Editing a nanobody against a short-chain enoyl-CoA hydratase

The target is a short-chain enoyl-CoA hydratase from Pseudomonadota.

Target sequence: MNMDAEIEDLVLVDFDDRGDAGRIARVTFNNPEKRNALGVGGKQRFINVMTELRHDTSLRALVITGAGNKSFVGGSNLADMRHYNPADGHAASTKTHYACDSVRTFPVPVIARINGYCFGSGMEIAAAADMRVAADHAKFGMPETRFGIPSGMEAALLPRLIGWGKAVELVLTGDHIDAEEAQRIGFLQKLVPYSELDLAIEGWIDSLLSCGQNAIRVQKRLINDWERMAITDAAKVGIEAIASCYATDEPRTLMNAFLNRKKG

Starting nanobody, numbered sequentially along the chain: QVQLQESGGGLVQPGGSLRLSCAASGSTSGIISTGWYRQAPGKQREQVATIFNRGGTYYADSVKGRFTISRDNAKNTVYLQMNSLKPEDTAVYYCNAEYENRVTGFADSWGQGTQVTVSS

A model of the two together, with the target as the first chain:
């Protein structure tokens, strides 16, 4: 693939090799001079990265973060957006949805490492992750109405994450909240000083690496199904998914390992 | 708006110490972070140290262990204590504050810079 080197640098990919346990991917939004704002090119680069990574069967988890210590994703590129006609707005919003959807549907757990500002499309991308940890200086918000457009794509995830009332308040007012409030309302699972972000993530990675690799991938698919199904239908899909796991060696291997640790 | 006034630069021998001060005035309640950047001749400006509104800190690897950033909220002043100074620390040091801006979401302010020269 023949890519512009400047666009390729907008999203960086690194791997943490865990030997027999597999690999952890780290995907970094890299536009720190603009508070890691994502324009159309950055969103397309991210979509391409996620598309390639989803086929890597060695991955056990993926961490998304921003470069530096001030911003995760500070939003979209307003300098470009101010020139949009309706067709441009439709195309750009479609890319925002695809970027978020690439996270939500990613086959292994995705952790949002929120190292700073998390606004607009940044908050949508973080909402699409499976779990979120933030530095305690981070700020959050859906400010789109302040710029004459609605929060329309994965802002729809917010009511289930933080409750309807708080979600509506954020998208209507465009007001910012601090990281303590983001934790109180349930958006964040962990809140730590910036220097402790990677330690907090390591706790989750240790837990995930202790789980069955196939079981986690099946669980991620079920979580996506839950968003679309009545509970009774989700239970039926869950029964089949559990049965499918017994066609692998994972349950026997892991249950035997647990039972052997208790002998003594 | 936030206005910044640096002080404390100067000439010092290798191994010496300096303390930079950055006094903030104006609408300081919205400050998210205050920090120090430096620019040596012919080089890009680099982040040296930052203190965030909740008290967390960041240090560049080149200064970690030698420099300490701190804040006095009563005086709206951020300090950079620079110990064990090296010739490589010679630069113009700029204070930067990032703060919430109701119109644009975020803005920053820069001081005018203060020269630090480390020479034998």
């Amino acid at each position: 693939m023949n890519m512009d080197a400047e666009i390729e640098d907008l999203v960086l990919v690194d791997f943490d090799d865990r030997g027999d346990a597999g690999r952890i991917a780290r995907v970094t939004f890299n536009n720190p001079e603009k508070r890691n704002a994502l324009g159309v090119g950055g969103k397309q680069r991210f979509i391409n990265v996620m598309t390639e990574l989803r086929h890597d069967t060695s991955l056990r988890a993926l961490v998304i973060t921003g470069a530096g210590n001030k911003s995760f994703v500070g939003g979209s590129n307003l300098a470009d957006m101010r020139h949009y006609n309706p067709a441009d707005g439709h195309a750009a919003s479609t890319k925002t949805h695809y970027a978020c959807d690439s996270v939500r549907t990613f086959p292994v757990p995705v952790i949002a490492r929120i190292n700073g500002y998390c606004f607009g499309s940044g908050m949508e991308i973080a909402a699409a992750a499976d779990m979120r940890v933030a530095a305690d200086h981070a700020k959050f918000g859906m400010p789109e109405t302040r710029f004459g457009i609605p929060s329309g794509m994965e802002a729809a995830l917010l009511p289930r994450l933080i409750g309807w009332g708080k979600a509506v308040e954020l998208v209507l007012t465009g007001d910012h909240i601090d990281a303590e409030e983001a934790q109180r309302i349930g958006f964040l699972q962990k809140l730590v000083p910036y220097s402790e972000l990677d330690l907090a993530i390591e706790g989750w990675i240790d837990s995930l690496l202790s789980c069955g690799q196939n079981a986690i991938r099946v669980q991620k698919r079920l979580i996506n199904d839950w968003e679309r199904m009545a509970i009774t239908d989700a239970a039926k899909v869950g029964i089949e998914a559990i049965a499918s796991c017994y066609a692998t060696d994972e349950p026997r291997t892991l249950m035997n390992a647990f039972l052997n640790r208790k002998k003594g | 708006q936030v206005q910044l006034q640096e002080s404390g630069g100067g000439l010092v021998q290798p191994g010496g110490s300096l303390r930079l001060s950055c006094a903030a005035s104006g609408s300081t309640s919205g400050i998210i972070s205050t920090g120090w950047y430096r620019q040596a001749p012919g080089k890009q400006r680099e982040q040296v140290a930052t203190i965030f509104n909740r008290g967390g800190t960041y240090y560049a690897d080149s200064v970690k262990g030698r420099f300490t950033i701190s804040r006095d909220n009563a005086k709206n002043t951020v300090y950079l204590q620079m110990n064990s100074l090296k010739p490589e620390d010679t630069a113009v040091y700029y204070c930067n504050a990032e703060y919430e801006n109701r119109v644009t979401g975020f803005a920053d302010s820069w001081g005018q810079g203060t020269q630090v020269t480390v020479s034998s």

Nothing here has been tested at the bench, and all structures and changes in binding are a model's predictions.

1. What does F52W, a larger aromatic ring in the binder's CDR2, do? Result: predicted affinity is higher. Phenylalanine rests against target N69 and H137, and tryptophan keeps both partners, while binder E98 stops packing against target K70. With no new partner to explain the gain, a reasonable inference is that the broader ring covers the same patch more fully. F52W enters the parent sequence, the running best on which each step builds.

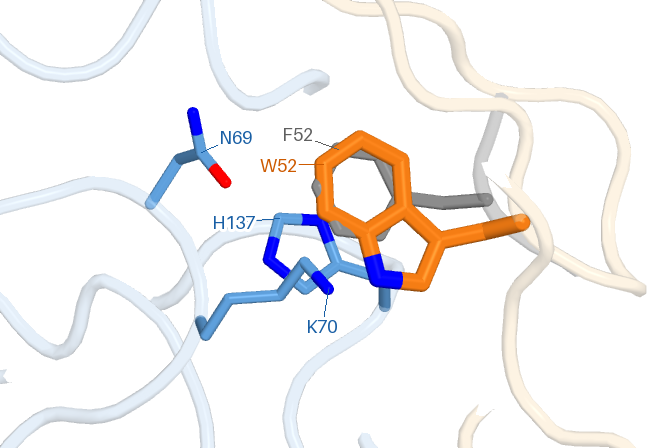
F52W, with the old side chain in gray, the new one in orange, and target N69, K70 and H137 in blue. These views use one predicted model apiece and draw its polar contacts as dashes; the text counts only contacts that most of the models share.

2. How does E100W, an acid exchanged for an aromatic in CDR3, fare? Result: predicted affinity is far lower. The glutamate forms a salt bridge with target K139 and a hydrogen bond with target H176. Tryptophan cannot supply that charge, but the variant has no reliable modelled placement, so its new contacts are unknown. The parent sequence keeps E100.

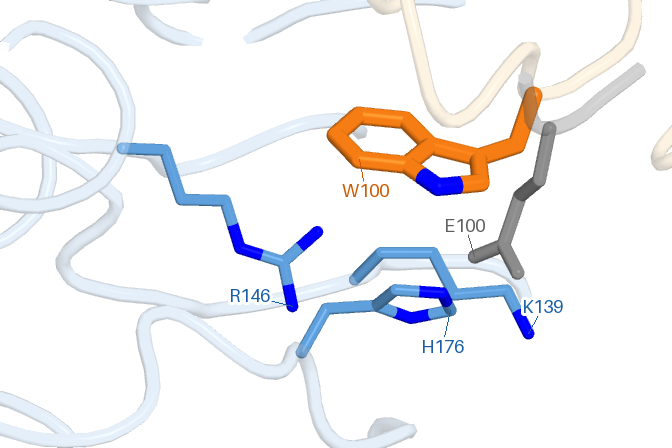
E100W beside target K139, R146 and H176.

3. What follows from F106L, which puts a smaller hydrophobic side chain in CDR3? Result: the edit gives higher predicted affinity and is kept. Phenylalanine lies against target Y117, F119 and H176, whereas leucine lies against target R35 and Y117. A branched side chain may fit between the arginine and the tyrosine more comfortably than a flat ring does.

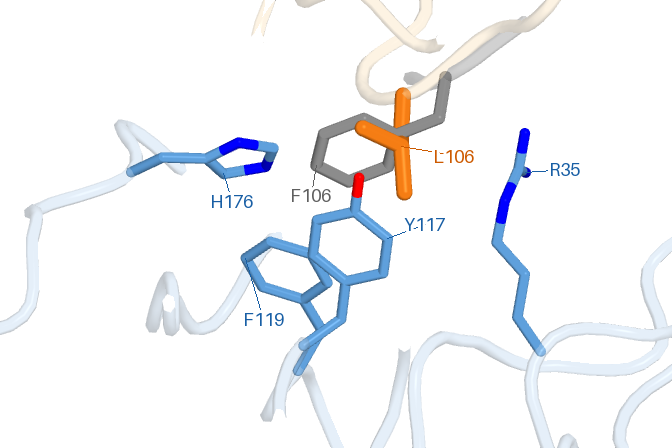
F106L among target R35, Y117, F119 and H176.

4. What about R54K/E100W, pairing a different base in CDR2 with tryptophan in CDR3? Result: predicted affinity is lower, and neither edit is carried forward. Binder K54 reproduces the arginine's salt bridges to target D178 and E180 and its packing against D178. Binder W100 meets target F119, R146 and H176 but gives up the bridge to K139 and the hydrogen bond to H176. The contacts change more at position 100, though this pair alone cannot assign the blame.

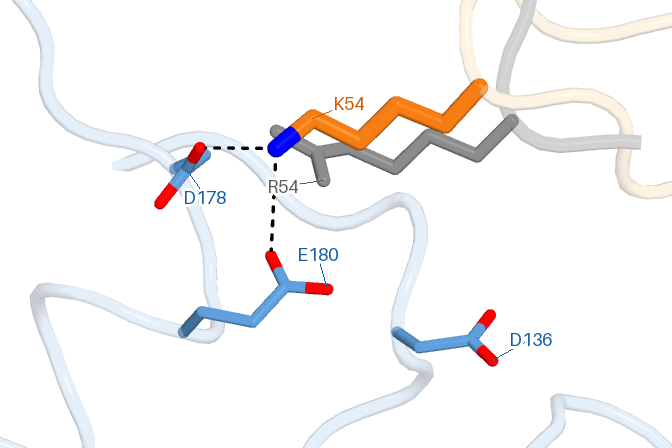
R54K near target D136, D178 and E180.

5. How does E100W do alone, now that the parent sequence carries L106? Result: lower predicted affinity, so E100 stays. Tryptophan packs against target F119 and H176, apparently too little to repay the lost polar bonds to K139 and H176. This edit is enough to cause a decline without R54K, making it the likely source of the loss in step 4.

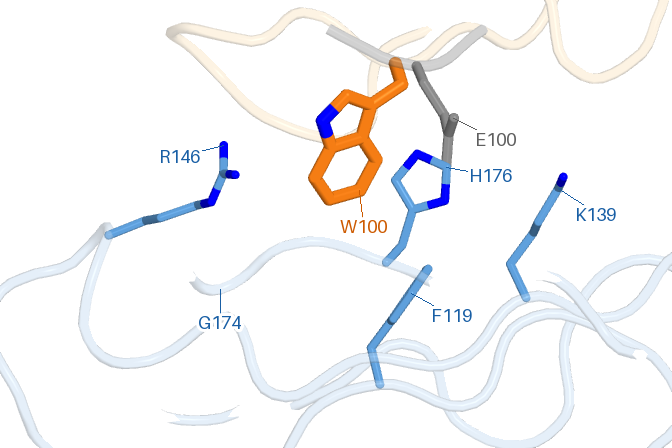
E100W with target F119, K139, R146, G174 and H176.

6. What happens with W52T/R54E/L106I, which shrinks one CDR2 residue, reverses the charge of another and moves a side-chain branch in CDR3? Result: predicted affinity is much lower, and all three edits are dropped. Binder T52 still touches target H137 but no longer reaches N69. Binder E54 loses the bridges to target D178 and E180 and settles against H137 and the like-charged D136. Binder I106 keeps leucine's partners, adding target F119 and a backbone hydrogen bond to R35. Charge repulsion and the missing ring are plausible costs, although neither is isolated.

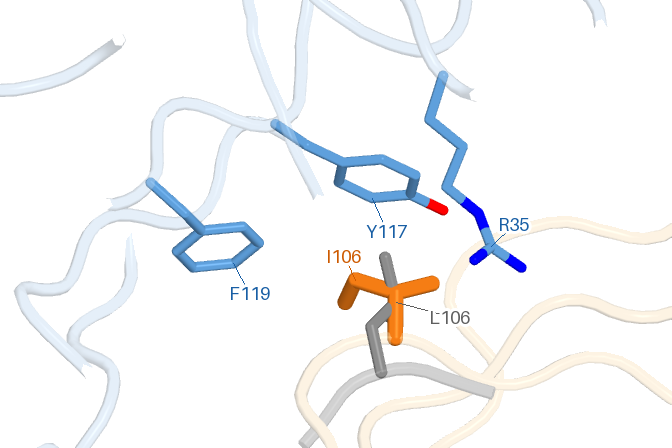
L106I beside target R35, Y117 and F119.

7. Where does R54K/E98D lead, with both charges preserved and the CDR3 acid shortened? Result: it leads to higher predicted affinity, and both edits join the parent sequence. Binder K54 keeps the bridges to target D178 and E180 without packing against D178. Binder D98 retains the bridge to target K70 and its hydrogen bond and packing with Y117, but loses the R35 bridge and the packing against K70. Nearby, binder N96 gains a hydrogen bond to target K70. The shorter acid may let this polar cluster settle better, but the credit belongs to the pair.

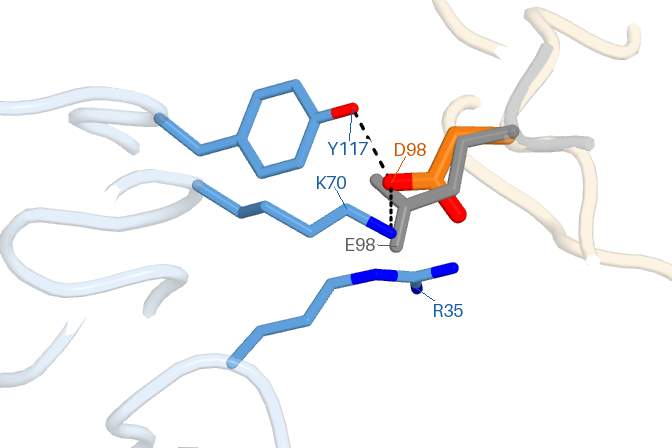
E98D among target R35, K70 and Y117.

8. With K54 and D98 in place, what does E100W do? Result: predicted affinity comes out lower, and the edit is set aside. The salt bridge to target K139 gives way to packing against F119 and P143. Binder S33 gains a hydrogen bond to target Y117, and binder N96 and D108 gain contacts with target R35. However, binder W52 leaves target N69, and binder K54 loses its bridge to target E180. The losses seem to outweigh the gains, and they show how a CDR3 edit can be felt in CDR2.

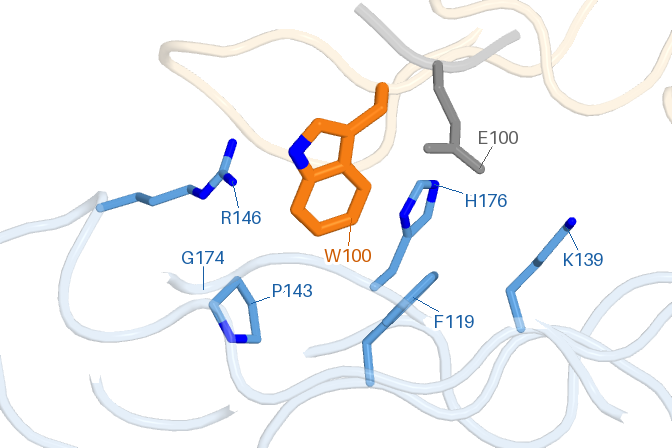
E100W surrounded by target F119, K139, P143, R146, G174 and H176.

9. What is the effect of I32F, which brings an aromatic ring into CDR1? Result: the variant has lower predicted affinity, so I32 remains. Phenylalanine touches target Y117 and K139, just as isoleucine does, but the nanobody shifts. Binder V103 reaches target F147, while binder D98 loses its bridge to target K70 and binder L106 comes away from target R35 and Y117. In this setting, the ring appears to be accommodated at the expense of other contacts.

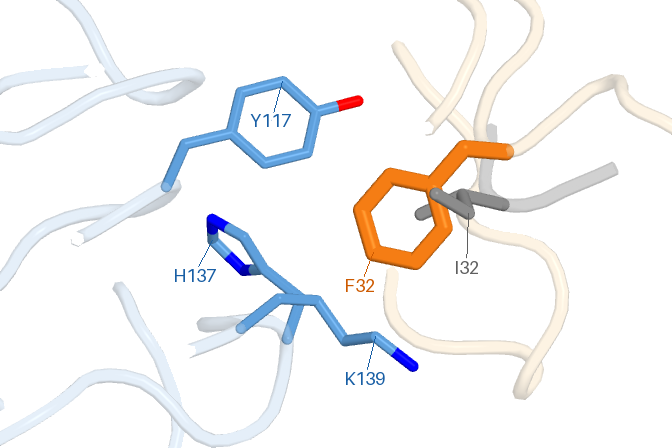
I32F next to target Y117, H137 and K139.

10. How does the binder respond to W52N/L106E, with an amide in CDR2 and an acid in CDR3? Result: predicted affinity is far lower, and the parent sequence stands. Binder W52 covers target N69 and H137, and binder L106 sits against target R35 and Y117. The variant cannot be placed with confidence, so there are no new contacts to compare. Removing two nonpolar surfaces at once is a likely cause, with the share of each unknown.

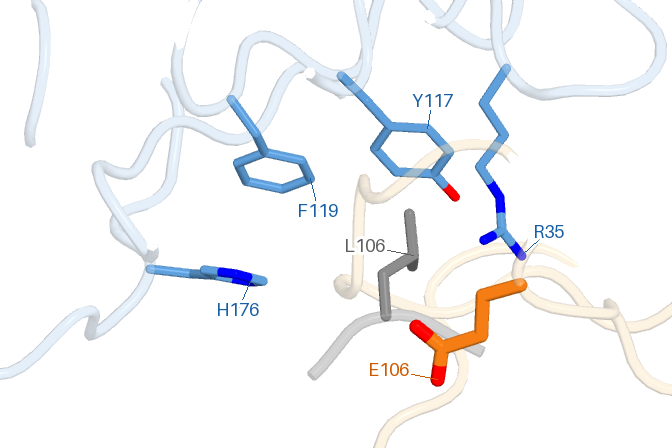
L106E, with the variant laid onto the parent sequence's pose, near target R35, Y117, F119 and H176.

11. What comes of I32F/E100W/V103G, two aromatics together with a glycine in CDR3? Result: predicted affinity is higher, and all three edits are adopted. The nanobody shifts, and binder F32 contacts target F119 and H176 as well as Y117 and K139. Binder W100 trades the K139 bridge for packing against target F119, R146, D175 and H176. Binder G103 grazes target R146 and F147, where valine has no steady contact. Binder S33 and N96 gain hydrogen bonds to target Y117 and R35 respectively, and binder L106 reaches target G74. Each aromatic edit alone lowers the predicted affinity of this same parent sequence, so the gain depends on context. Glycine may let the loop seat both rings, or the rings may help each other; no variant separates these explanations.

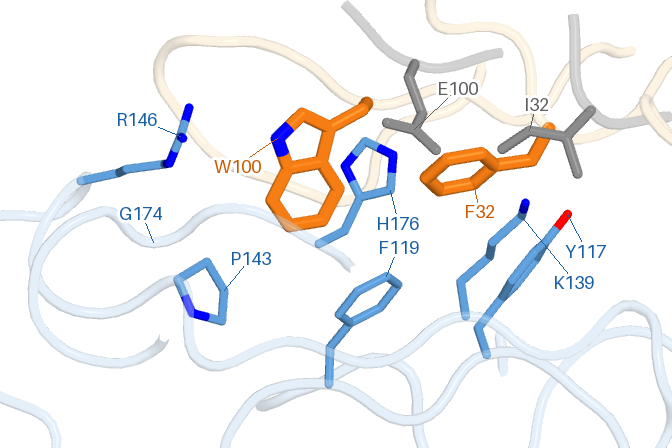
E100W and I32F with target Y117, F119, K139, P143, R146, G174 and H176.

12. What does F32L/S33P, a change to two neighbors in CDR1, bring? Result: much lower predicted affinity, and both edits are discarded. Of phenylalanine's partners, binder L32 keeps only target Y117. Proline touches that tyrosine too, but cannot donate a hydrogen bond as serine does. In CDR3, binder W100, R102 and L106 lose their respective contacts with target D175, R146 and G74. Either CDR1 edit, or both, may be unsettling the wider interface.

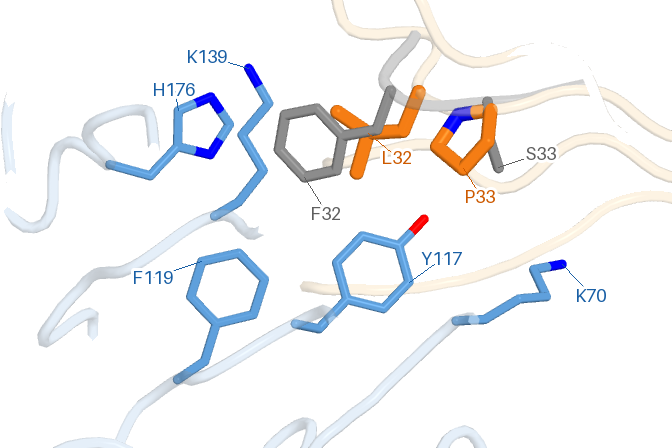
F32L and S33P beside target K70, Y117, F119, K139 and H176.

13. How does F32M, a flexible hydrophobic chain in place of the CDR1 ring, compare? Result: its predicted affinity is lower, so F32 is retained. Methionine reaches target Y117, K139 and H176 but misses F119. Binder W100, L106 and D108 also stop packing against target D175, G74 and R35 respectively. In this pose, a rigid ring seems to suit the target's aromatic patch better than a flexible chain.

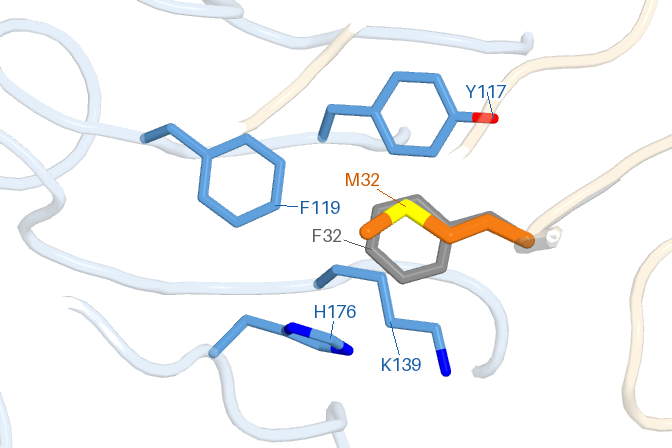
F32M among target Y117, F119, K139 and H176.

14. What if CDR3 takes D98E/G103V/T104I, restoring two starting residues and replacing a threonine? Result: predicted affinity ends up far lower, and none of the edits is kept. Binder E98 makes the same contacts as aspartate with target R35, K70 and Y117. Binder V103 only brushes target R146, and binder I104 barely reaches target F147, against which threonine packs. Binder N96 loses its hydrogen bonds to target R35 and K70, and binder F32 loses target F119. The added bulk may displace neighboring residues, but no single edit can be blamed.

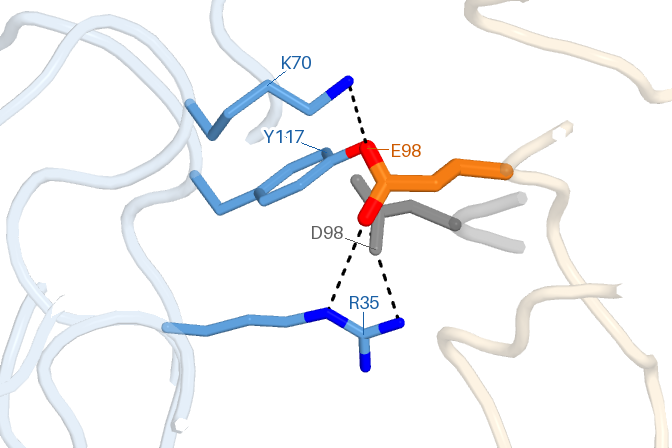
D98E near target R35, K70 and Y117.

15. How does F32K/R102K, placing lysines in CDR1 and CDR3, turn out? Result: the pair has much lower predicted affinity and is rejected. Binder K32 touches target Y117 and forms a hydrogen bond with H176, but lacks the ring's packing against F119, K139 and H176. Binder K102 merely skims target R146 and F147, without the backbone hydrogen bond to R146. Binder W100 moves from target R146 and D175 to F147, and binder N53 gains a hydrogen bond to target K139. The new polar bonds probably do not repay these losses, though the two edits are not separated.

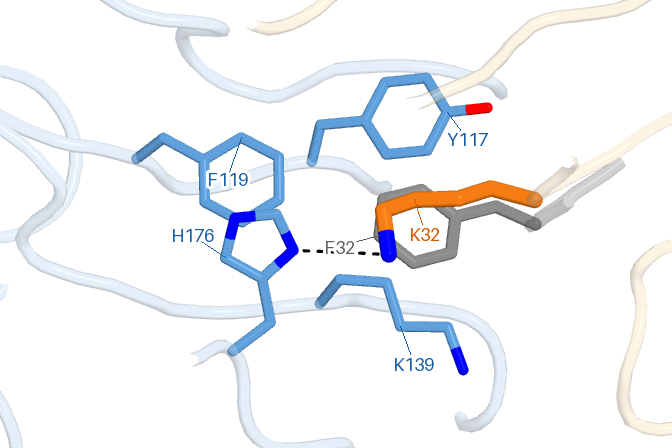
F32K with target Y117, F119, K139 and H176.

16. What does Y58F, the removal of a hydroxyl in CDR2, do? Result: predicted affinity is essentially unchanged, and the parent sequence keeps Y58. Both rings lie against target N69, suggesting that the hydroxyl contributes little.

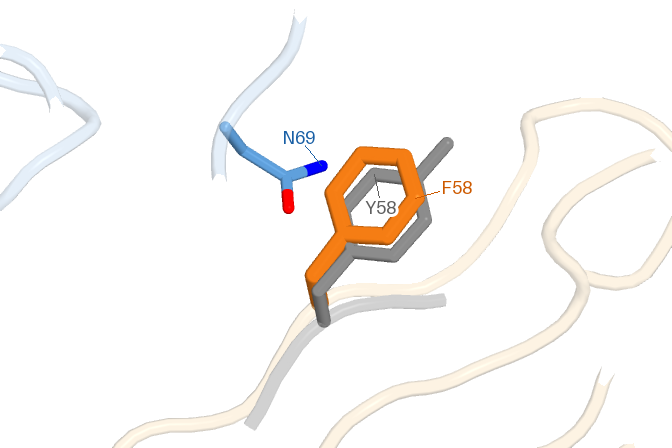
Y58F beside target N69.

17. What about Y58L, which replaces that ring with a branched chain? Result: predicted affinity stays about level, and Y58 again remains. Leucine holds the contact with target N69 and adds Y194, while binder W52 loses its own contact with target N69. These changes may cancel, or the position may simply be tolerant.

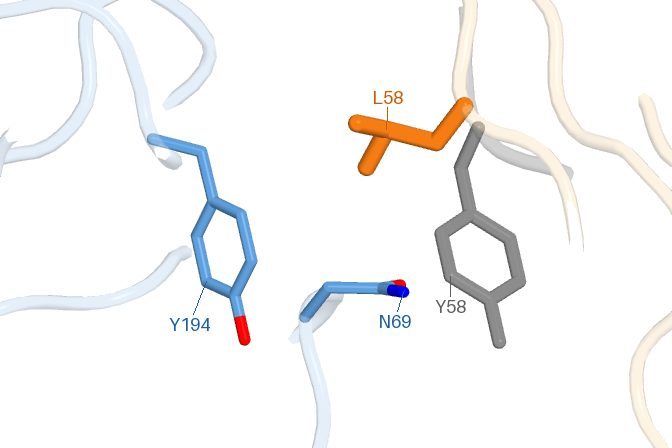
Y58L near target N69 and Y194.

The best design overall comes from step 11 and carries I32F/F52W/R54K/E98D/E100W/V103G/F106L. Its predicted affinity is far higher than that of the starting nanobody, and its interface is modelled with confidence.

Final sequence: QVQLQESGGGLVQPGGSLRLSCAASGSTSGIFSTGWYRQAPGKQREQVATIWNKGGTYYADSVKGRFTISRDNAKNTVYLQMNSLKPEDTAVYYCNADYWNRGTGLADSWGQGTQVTVSS

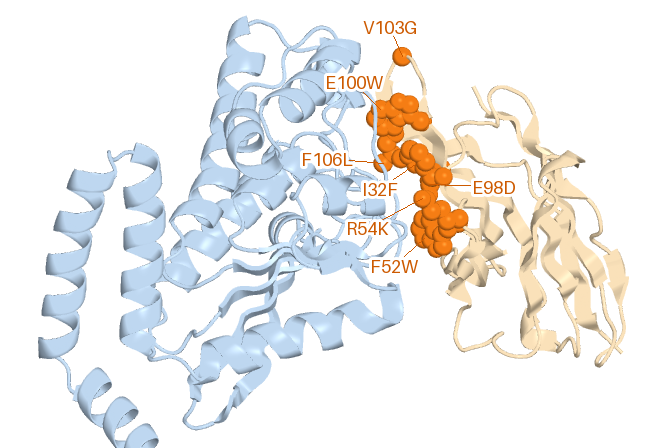
The whole final complex, with the target in pale blue, the binder in pale orange and the side chains that differ from the start as orange spheres.

Against this target, the predictions favor a binder that covers the patch around target Y117, F119 and H176 with well-fitted hydrophobic side chains: phenylalanine at binder position 32, tryptophan at 100 and leucine at 106. The two rings are favored as a set with glycine at 103, since either one introduced alone lowers predicted affinity. Another tryptophan, at binder position 52, suits the surface at target N69 and H137.

Around this packing, the predictions favor complementary charges and hydrogen bonds. A base at binder position 54 faces target D178 and E180, and an acid at 98 faces target R35 and K70, with lysine and aspartate the preferred pair. Binder S33 bonds to target Y117, binder N96 to target R35 and K70, and the binder's framework residues Y37 and Q47 to target K70 and N69 respectively. Binder position 58 accepts tyrosine, phenylalanine or leucine about equally.

The predictions disfavor replacing binder F32 once both rings are seated. They also disfavor designs with small polar residues at binder position 52, acids at 54 or 106, proline at 33, lysine at 102, or added bulk across 98, 103 and 104, although each of these is seen only alongside other edits.